# Mutating a nanobody against a bacterial DUF2200 family protein

The target is a DUF2200 family protein from bacteria.

Target sequence: MDRNGRIYDTAFADVYPLYVAKAERKGHTRAEVDTVITWLTGYDDARLADHLAARTSFRDFFAAAELNPRASLVTGVICGVRIEELDDELMQQIRRLDKLVDEVARGRAMSKVLREG

Starting nanobody, numbered sequentially rather than by an antibody scheme: EVQLVESGGGLVQPGGSLTLSCAASGFTFSEYVMAWYRQAPGKKRELVAYITPLGTTIYMKSVKGRFTISRDNAKNSVYLQMNSLRAEDTAVYYCAAVKDIYSDWYWGQGTLVTVSS

Modelled complex:
């Protein structure tokens, strides 16, 4: 991710294929990427598809989300940044998604990725 | 030096077909997400379709079922077969390549598609 203002106004649909490609490179699937997106945002598959088709910005994508109550358990370092130390809530949500996709790509068990126990 | 060279654009009647091609050089083609974007006058450049290294495709809603993205890794080429063309498909079409979220995007110079009677 680069400068805050630029990513916020970027269509989520422009980044989504890169999440899919990252997971696929490590032998994981689009379905696993969708699982972490829907877990984080509270969207179902239909709402996710609607946002992709409408080219919803990252700002509006997360503004409409009903974040999973366990999203705050997604902590640690991603892209050289410690998630729990970020002041900007929108950037924190974006980095949480980055972290979840990274964990899928690294092959972490989905129950652990979704902070189920 | 990275190069993406589009070809195949032109003037076509509504309902017609065109095939766009993009020849790539200067990078390991098989490792990159390849995409077609388009930009109509006065509009933002928008994703039309992408194809991951493993062949997963995603299309914008307005072109799904009419356009097909494909790649030939042996020829370092990506294609966009456009069928049932409509006036709203008129745009400059750009080939794009990117390896992951944090990498630079590479862009071609574009090829004009005009759908008009």
């Amino acid at each position: 991710m680069d400068r805050n203002g630029r990513i916020y106004d970027t269509a989520f649909a422009d980044v989504y294929p890169l999440y899919v490609a990252k997971a696929e490179r490590k032998g994981h699937t689009r379905a696993e990427v969708d699982t972490v997106i829907t877990w984080l945002t509270g969207y179902d598959d239909a709402r996710l598809a609607d946002h992709l088709a409408a080219r919803t910005s990252f700002r509006d994508f997360f503004a409409a989300a009903e974040l999973n109550p366990r999203a705050s358990l997604v902590t640690g370092v991603i892209c050289g940044v410690r998630i729990e130390e970020l002041d900007d809530e929108l950037m924190q949500q974006i980095r949480r998604l980055d972290k979840l996709v990274d964990e899928v790509a690294r092959g972490r068990a989905m129950s652990k990725v979704l902070r189920e126990g | 030096e990275v190069q993406l060279v589009e070809s195949g654009g032109g003037l076509v009647q509504p309902g017609g077909s065109l095939t766009l091609s993009c020849a790539a050089s200067g990078f390991t083609f098989s490792e990159y997400v390849m995409a077609w974007y388009r930009q109509a006058p006065g509009k933002k450049r928008e994703l039309v379709a992408y194809i991951t290294p493993l062949g997963t495709t995603i299309y914008m809603k307005s072109v799904k079922g009419r356009f097909t993205i494909s790649r030939d890794n042996a020829k370092n080429s990506v294609y966009l077969q456009m069928n049932s063309l409509r006036a709203e498909d008129t745009a400059v079409y750009y080939c794009a390549a990117v390896k992951d979220i944090y990498s630079d995007w590479y862009w071609g110079q574009g090829t004009l598609v005009t759908v008009s009677s």

All structures and binding outcomes described here are computed predictions, not measurements.

## CDR2 and CDR3 contacts

Trial 1 combines T52N in the nanobody's CDR2 with Y102L in CDR3, and the pair is predicted to be strongly deleterious. In the parent, meaning the best design so far, T52 lies against target A21 and E24 and hydrogen-bonds to E24, while Y102 touches target C79 and hydrogen-bonds to target D98. The mutant cannot be placed reliably on the target. Losing either hydrogen bond could matter, but the trial does not separate the two mutations, and both are discarded.

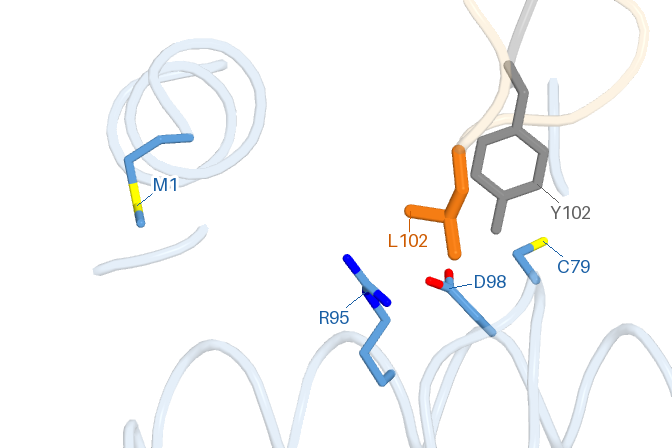
Y102L near target M1, C79, R95 and D98, with the old side chain in gray, the new one in orange and target residues in blue. Here and below, any dashes link polar atoms that lie close in one sampled model; the text counts only contacts that most of the models share.

Trial 2 makes W105R in CDR3 and comes out ahead in the prediction. The tryptophan only grazes target D14 and L18, whereas the arginine rests against D14 and hydrogen-bonds to its backbone. Elsewhere, binder D104 gains a salt bridge with target R6, and binder K99 loses a backbone hydrogen bond to target R25. A flexible polar side chain may suit the surroundings of an aspartate better than a poorly engaged indole. This mutant becomes the parent.

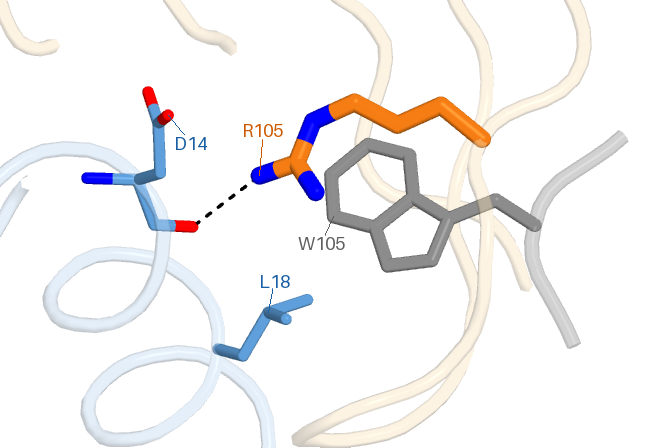
W105R beside target D14 and L18.

In trial 3, the CDR3 mutation V98I is predicted to be deleterious. Both valine and isoleucine sit against target L18, but binder Y102 loses its contact with target I7. The extra carbon may nudge the loop and disturb packing farther along it, so valine stays.

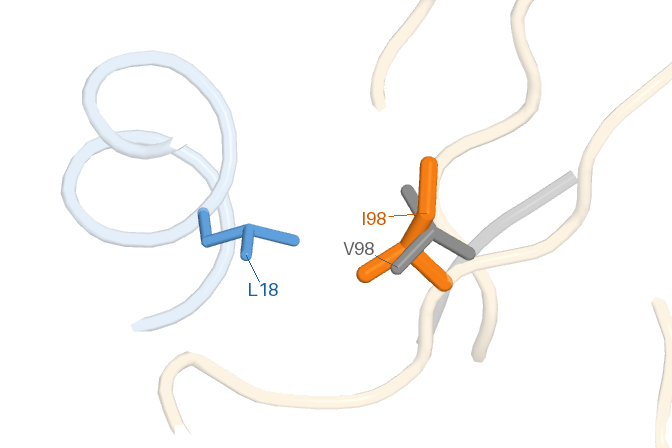
V98I next to target L18.

## CDR2 around target E24

Trial 4 introduces T56K, which falls far behind the parent in the prediction. The threonine hydrogen-bonds to target E24, and with lysine there is no dependable model of the complex. A positive charge near a glutamate can look attractive, but the short reach of the threonine probably matters more here than charge.

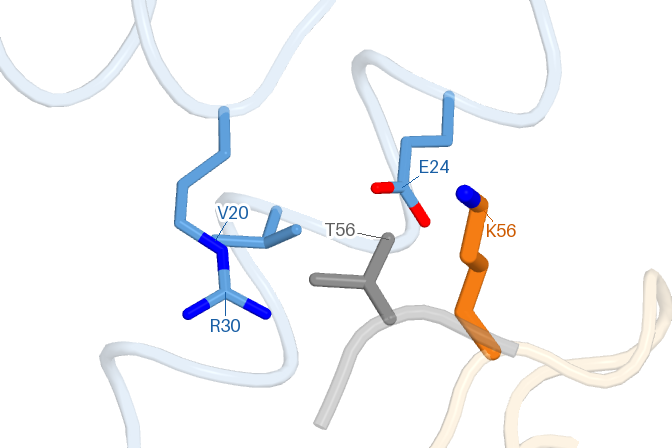
T56K with target V20, E24 and R30.

L54K, in trial 5, is predicted to be beneficial. Leucine leans on target E24, and lysine does the same. Its methylene chain can preserve that packing while its amine may add a general attraction to the acid, although no salt bridge is modelled. Unlike the mutation at binder position 56, this one gives up no hydrogen bond. K54 joins R105 in the parent.

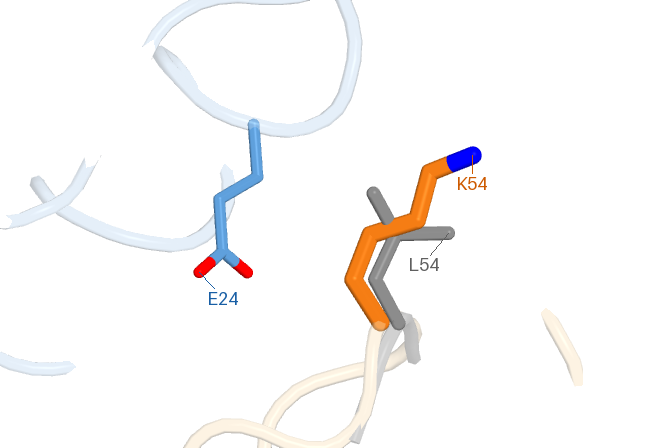
L54K beside target E24.

Trial 6 tests T52Q and comes out far behind in the prediction. The parent's threonine fits against target V20 and A21 and hydrogen-bonds to E24, while the mutant finds no convincing binding position. Glutamine can also form hydrogen bonds, but it is probably too long for a site so close to the target helix.

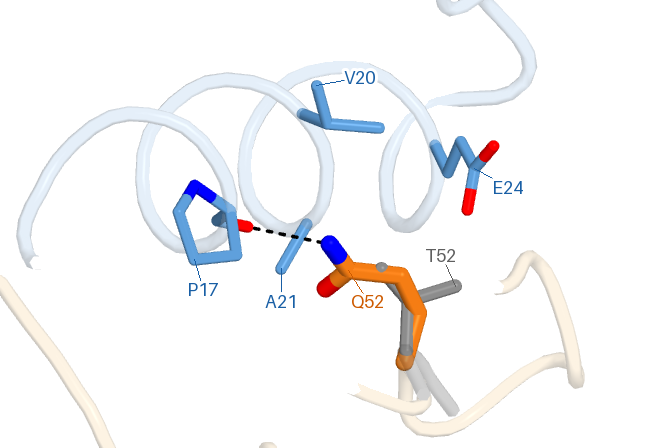
T52Q among target P17, V20, A21 and E24.

## The middle of CDR3

Trial 7 makes Y102R, which is predicted to be deleterious. In the current parent, the tyrosine packs against target I7 and hydrogen-bonds to target R95 and D98. Arginine manages only a glancing contact with target C79. Tyrosine offers a flat ring and a hydroxyl that can both donate and accept hydrogen bonds, a combination that seems better suited to this mixed patch. Y102 is retained.

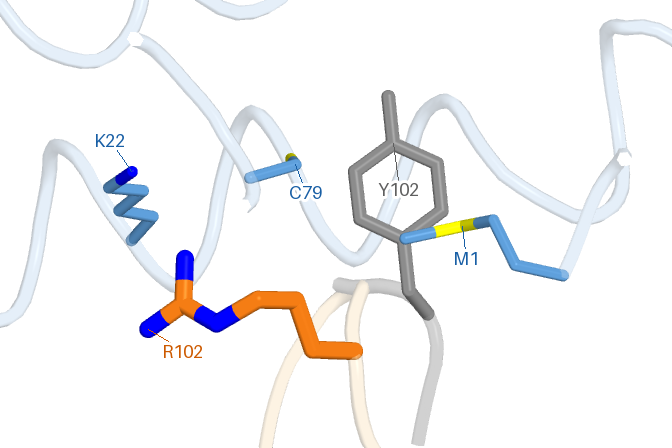
Y102R near target M1, K22 and C79, with the old binder laid onto the new pose.

## CDR2 along the target helix

Trial 8 pairs T52H with T56K, and the prediction puts it far behind the parent. Both threonines hydrogen-bond to target E24, and T52 also contacts target V20 and A21. No trustworthy complex emerges without them. Because T56K is already strongly deleterious alone in an earlier parent, this trial says little about the histidine itself.

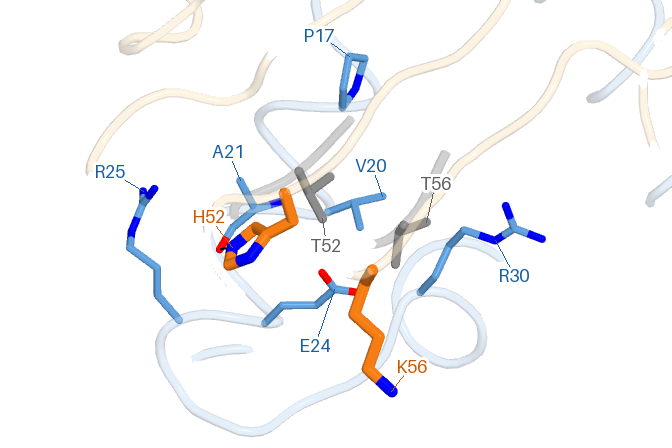
T52H and T56K with target P17, V20, A21, E24, R25 and R30.

In trial 9, Y50K is predicted to be strongly deleterious. The tyrosine lies against target P17 and hydrogen-bonds to the backbone of target A13, whereas the placement of the lysine mutant is uncertain. Aromatic rings pack well against proline, and a flexible, charged chain is probably a poor substitute for that surface.

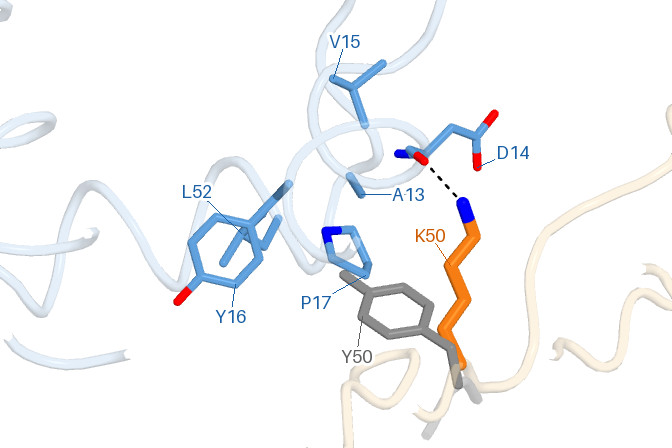
Y50K near target A13, D14, V15, Y16, P17 and L52.

Trial 10 tries Y50R at the same site and also ends far behind in the prediction. Again, no reliable arrangement replaces the tyrosine's contacts with target A13 and P17. Arginine has a planar end group, so flatness alone appears insufficient. Together, the two trials suggest that the site needs an aromatic ring, tolerates positive charge poorly, or both.

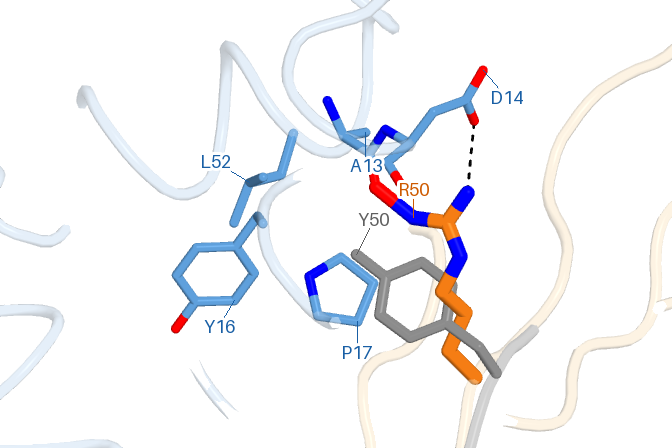
Y50R near target A13, D14, Y16, P17 and L52.

## CDR3 beside target D14

Trial 11 makes R105Y, which is predicted to be neutral. Tyrosine keeps the hydrogen bond to the backbone of target D14, though binder I101 loses its contact with target V15. Positive charge therefore seems dispensable at position 105. What arginine and tyrosine share, and the original tryptophan lacks, is that bond to the backbone. The parent keeps R105.

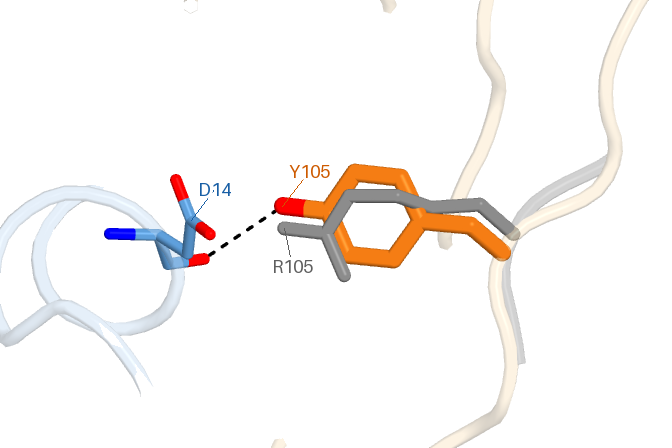
R105Y beside target D14.

## CDR2 from target V20 to R30

With T52R, trial 12 comes out far behind in the prediction. It gives up the threonine that touches target V20 and A21 and bonds to E24, and the resulting complex is too uncertain to interpret. Arginine could in principle pair with the glutamate, but as with glutamine, there is probably too little room for a long side chain.

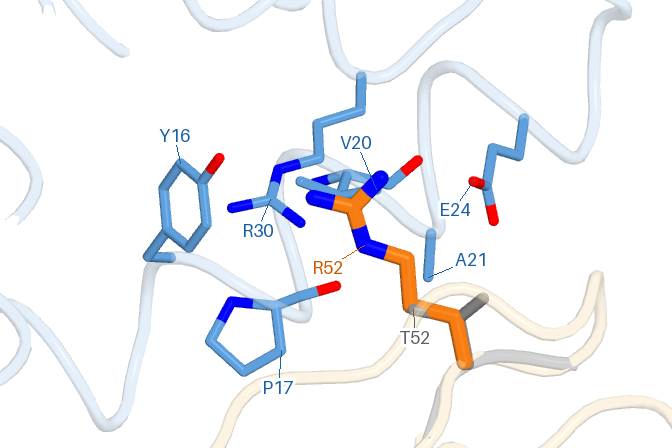
T52R laid onto the earlier design's pose, with target Y16, P17, V20, A21, E24 and R30.

Trial 13 introduces I58D and is predicted to be beneficial. Isoleucine rests against target Y16 and R30, while aspartate forms a salt bridge with R30. The backbone of binder T57 also gains a hydrogen bond to that arginine, and binder R105 gains packing against target D14. Polar partners appear to suit R30 better than a hydrocarbon does. D58 is carried forward with K54 and R105.

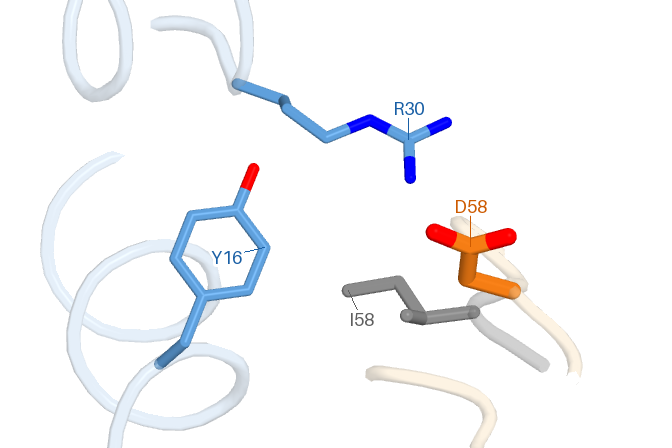
I58D with target Y16 and R30.

## CDR3 near target L18 and R6

Trial 14 combines K99E and I101T, and the pair is predicted to be deleterious. Binder position 99 only brushes target L18 and R25, whether it holds lysine or glutamate. At position 101, isoleucine packs against target L18 and Y19, whereas threonine contacts V15 instead. Reduced hydrophobic packing is a plausible cause, but an effect of the charge reversal cannot be excluded. Neither mutation is kept.

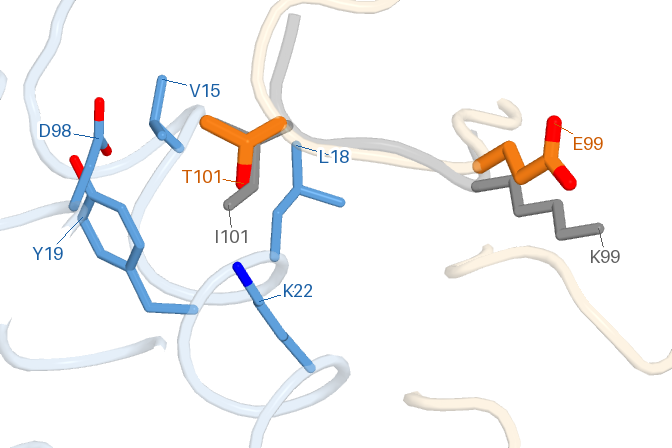
I101T and K99E with target V15, L18, Y19, K22 and D98.

In trial 15, V98A and D100E together come out ahead in the prediction. Alanine keeps the valine's contact with target L18, and glutamate, like aspartate, hardly reaches that leucine. The contacts change elsewhere: binder V33 gains packing against target P17, and binder Y50 gains a hydrogen bond to target R30, while binder D58 loses its salt bridge to R30. A smaller residue at position 98 may let the nanobody settle differently, which would fit the result for the larger isoleucine, but neither mutation is tested alone. Both enter the parent.

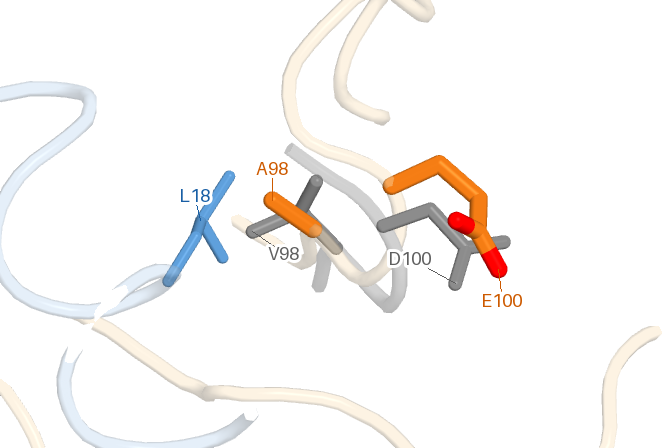
V98A and D100E beside target L18.

Trial 16 makes D104P and is predicted to be neutral. The aspartate forms a salt bridge with target R6, whereas proline makes no consistent contact with the target. The contacts do not explain why this loss carries no apparent cost. The parent keeps D104.

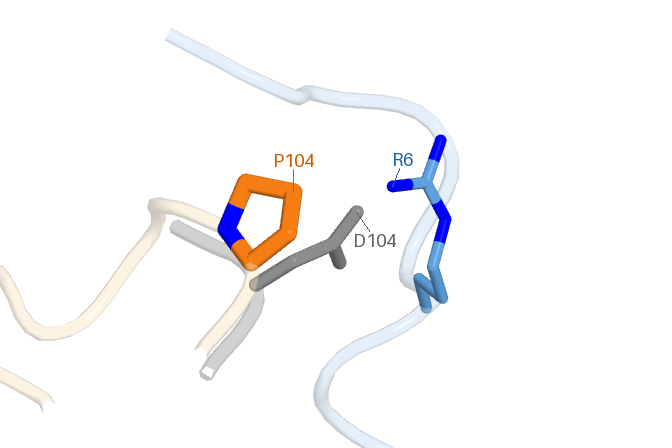
D104P near target R6.

## The whole interface

The best design is the one from trial 15, which carries L54K, I58D, V98A, D100E and W105R. It comes out far ahead of the starting nanobody in the prediction, and its interface is modelled with confidence.

Final sequence: EVQLVESGGGLVQPGGSLTLSCAASGFTFSEYVMAWYRQAPGKKRELVAYITPKGTTDYMKSVKGRFTISRDNAKNSVYLQMNSLRAEDTAVYYCAAAKEIYSDRYWGQGTLVTVSS

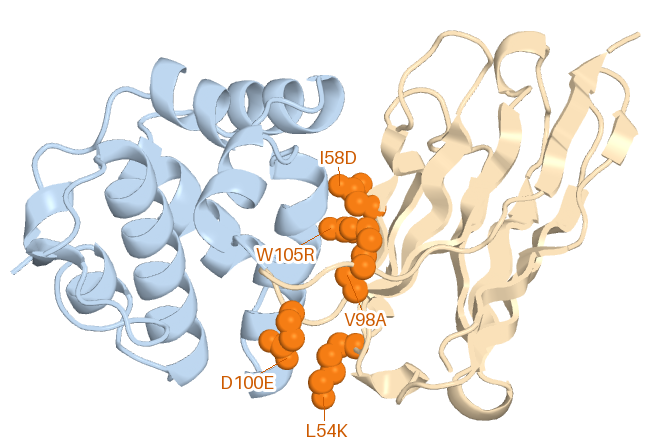
The final complex, with the target in pale blue, the binder in pale orange and side chains that differ from the start as orange spheres.

Against this target, the predictions favor a CDR2 with short hydroxyl-bearing side chains at positions 52 and 56, where threonines hydrogen-bond to target E24, and a tyrosine at 50 to cover target P17. Charge is favored beside these anchors, with lysine at 54 next to target E24 and aspartate at 58 near target R30, although that salt bridge is absent from the final model.

In CDR3, the predictions favor hydrophobic contact with target L18, apparently from a small residue at binder position 98 and a larger one such as isoleucine at 101. They also favor tyrosine at 102 for target I7, R95 and D98, and a residue at 105 that can hydrogen-bond to the backbone of target D14. The salt bridge from binder D104 appears optional. Binder V33, Y37 and E46 also touch the target in the final model, but their preferences are untested.

The changes to avoid, as far as these predictions go, are long side chains in place of the threonines at binder positions 52 and 56, basic residues in place of the tyrosines at 50 and 102, and added bulk at 98. A nearby opposite charge on the target is not enough reason to replace a side chain that already fits and forms a hydrogen bond.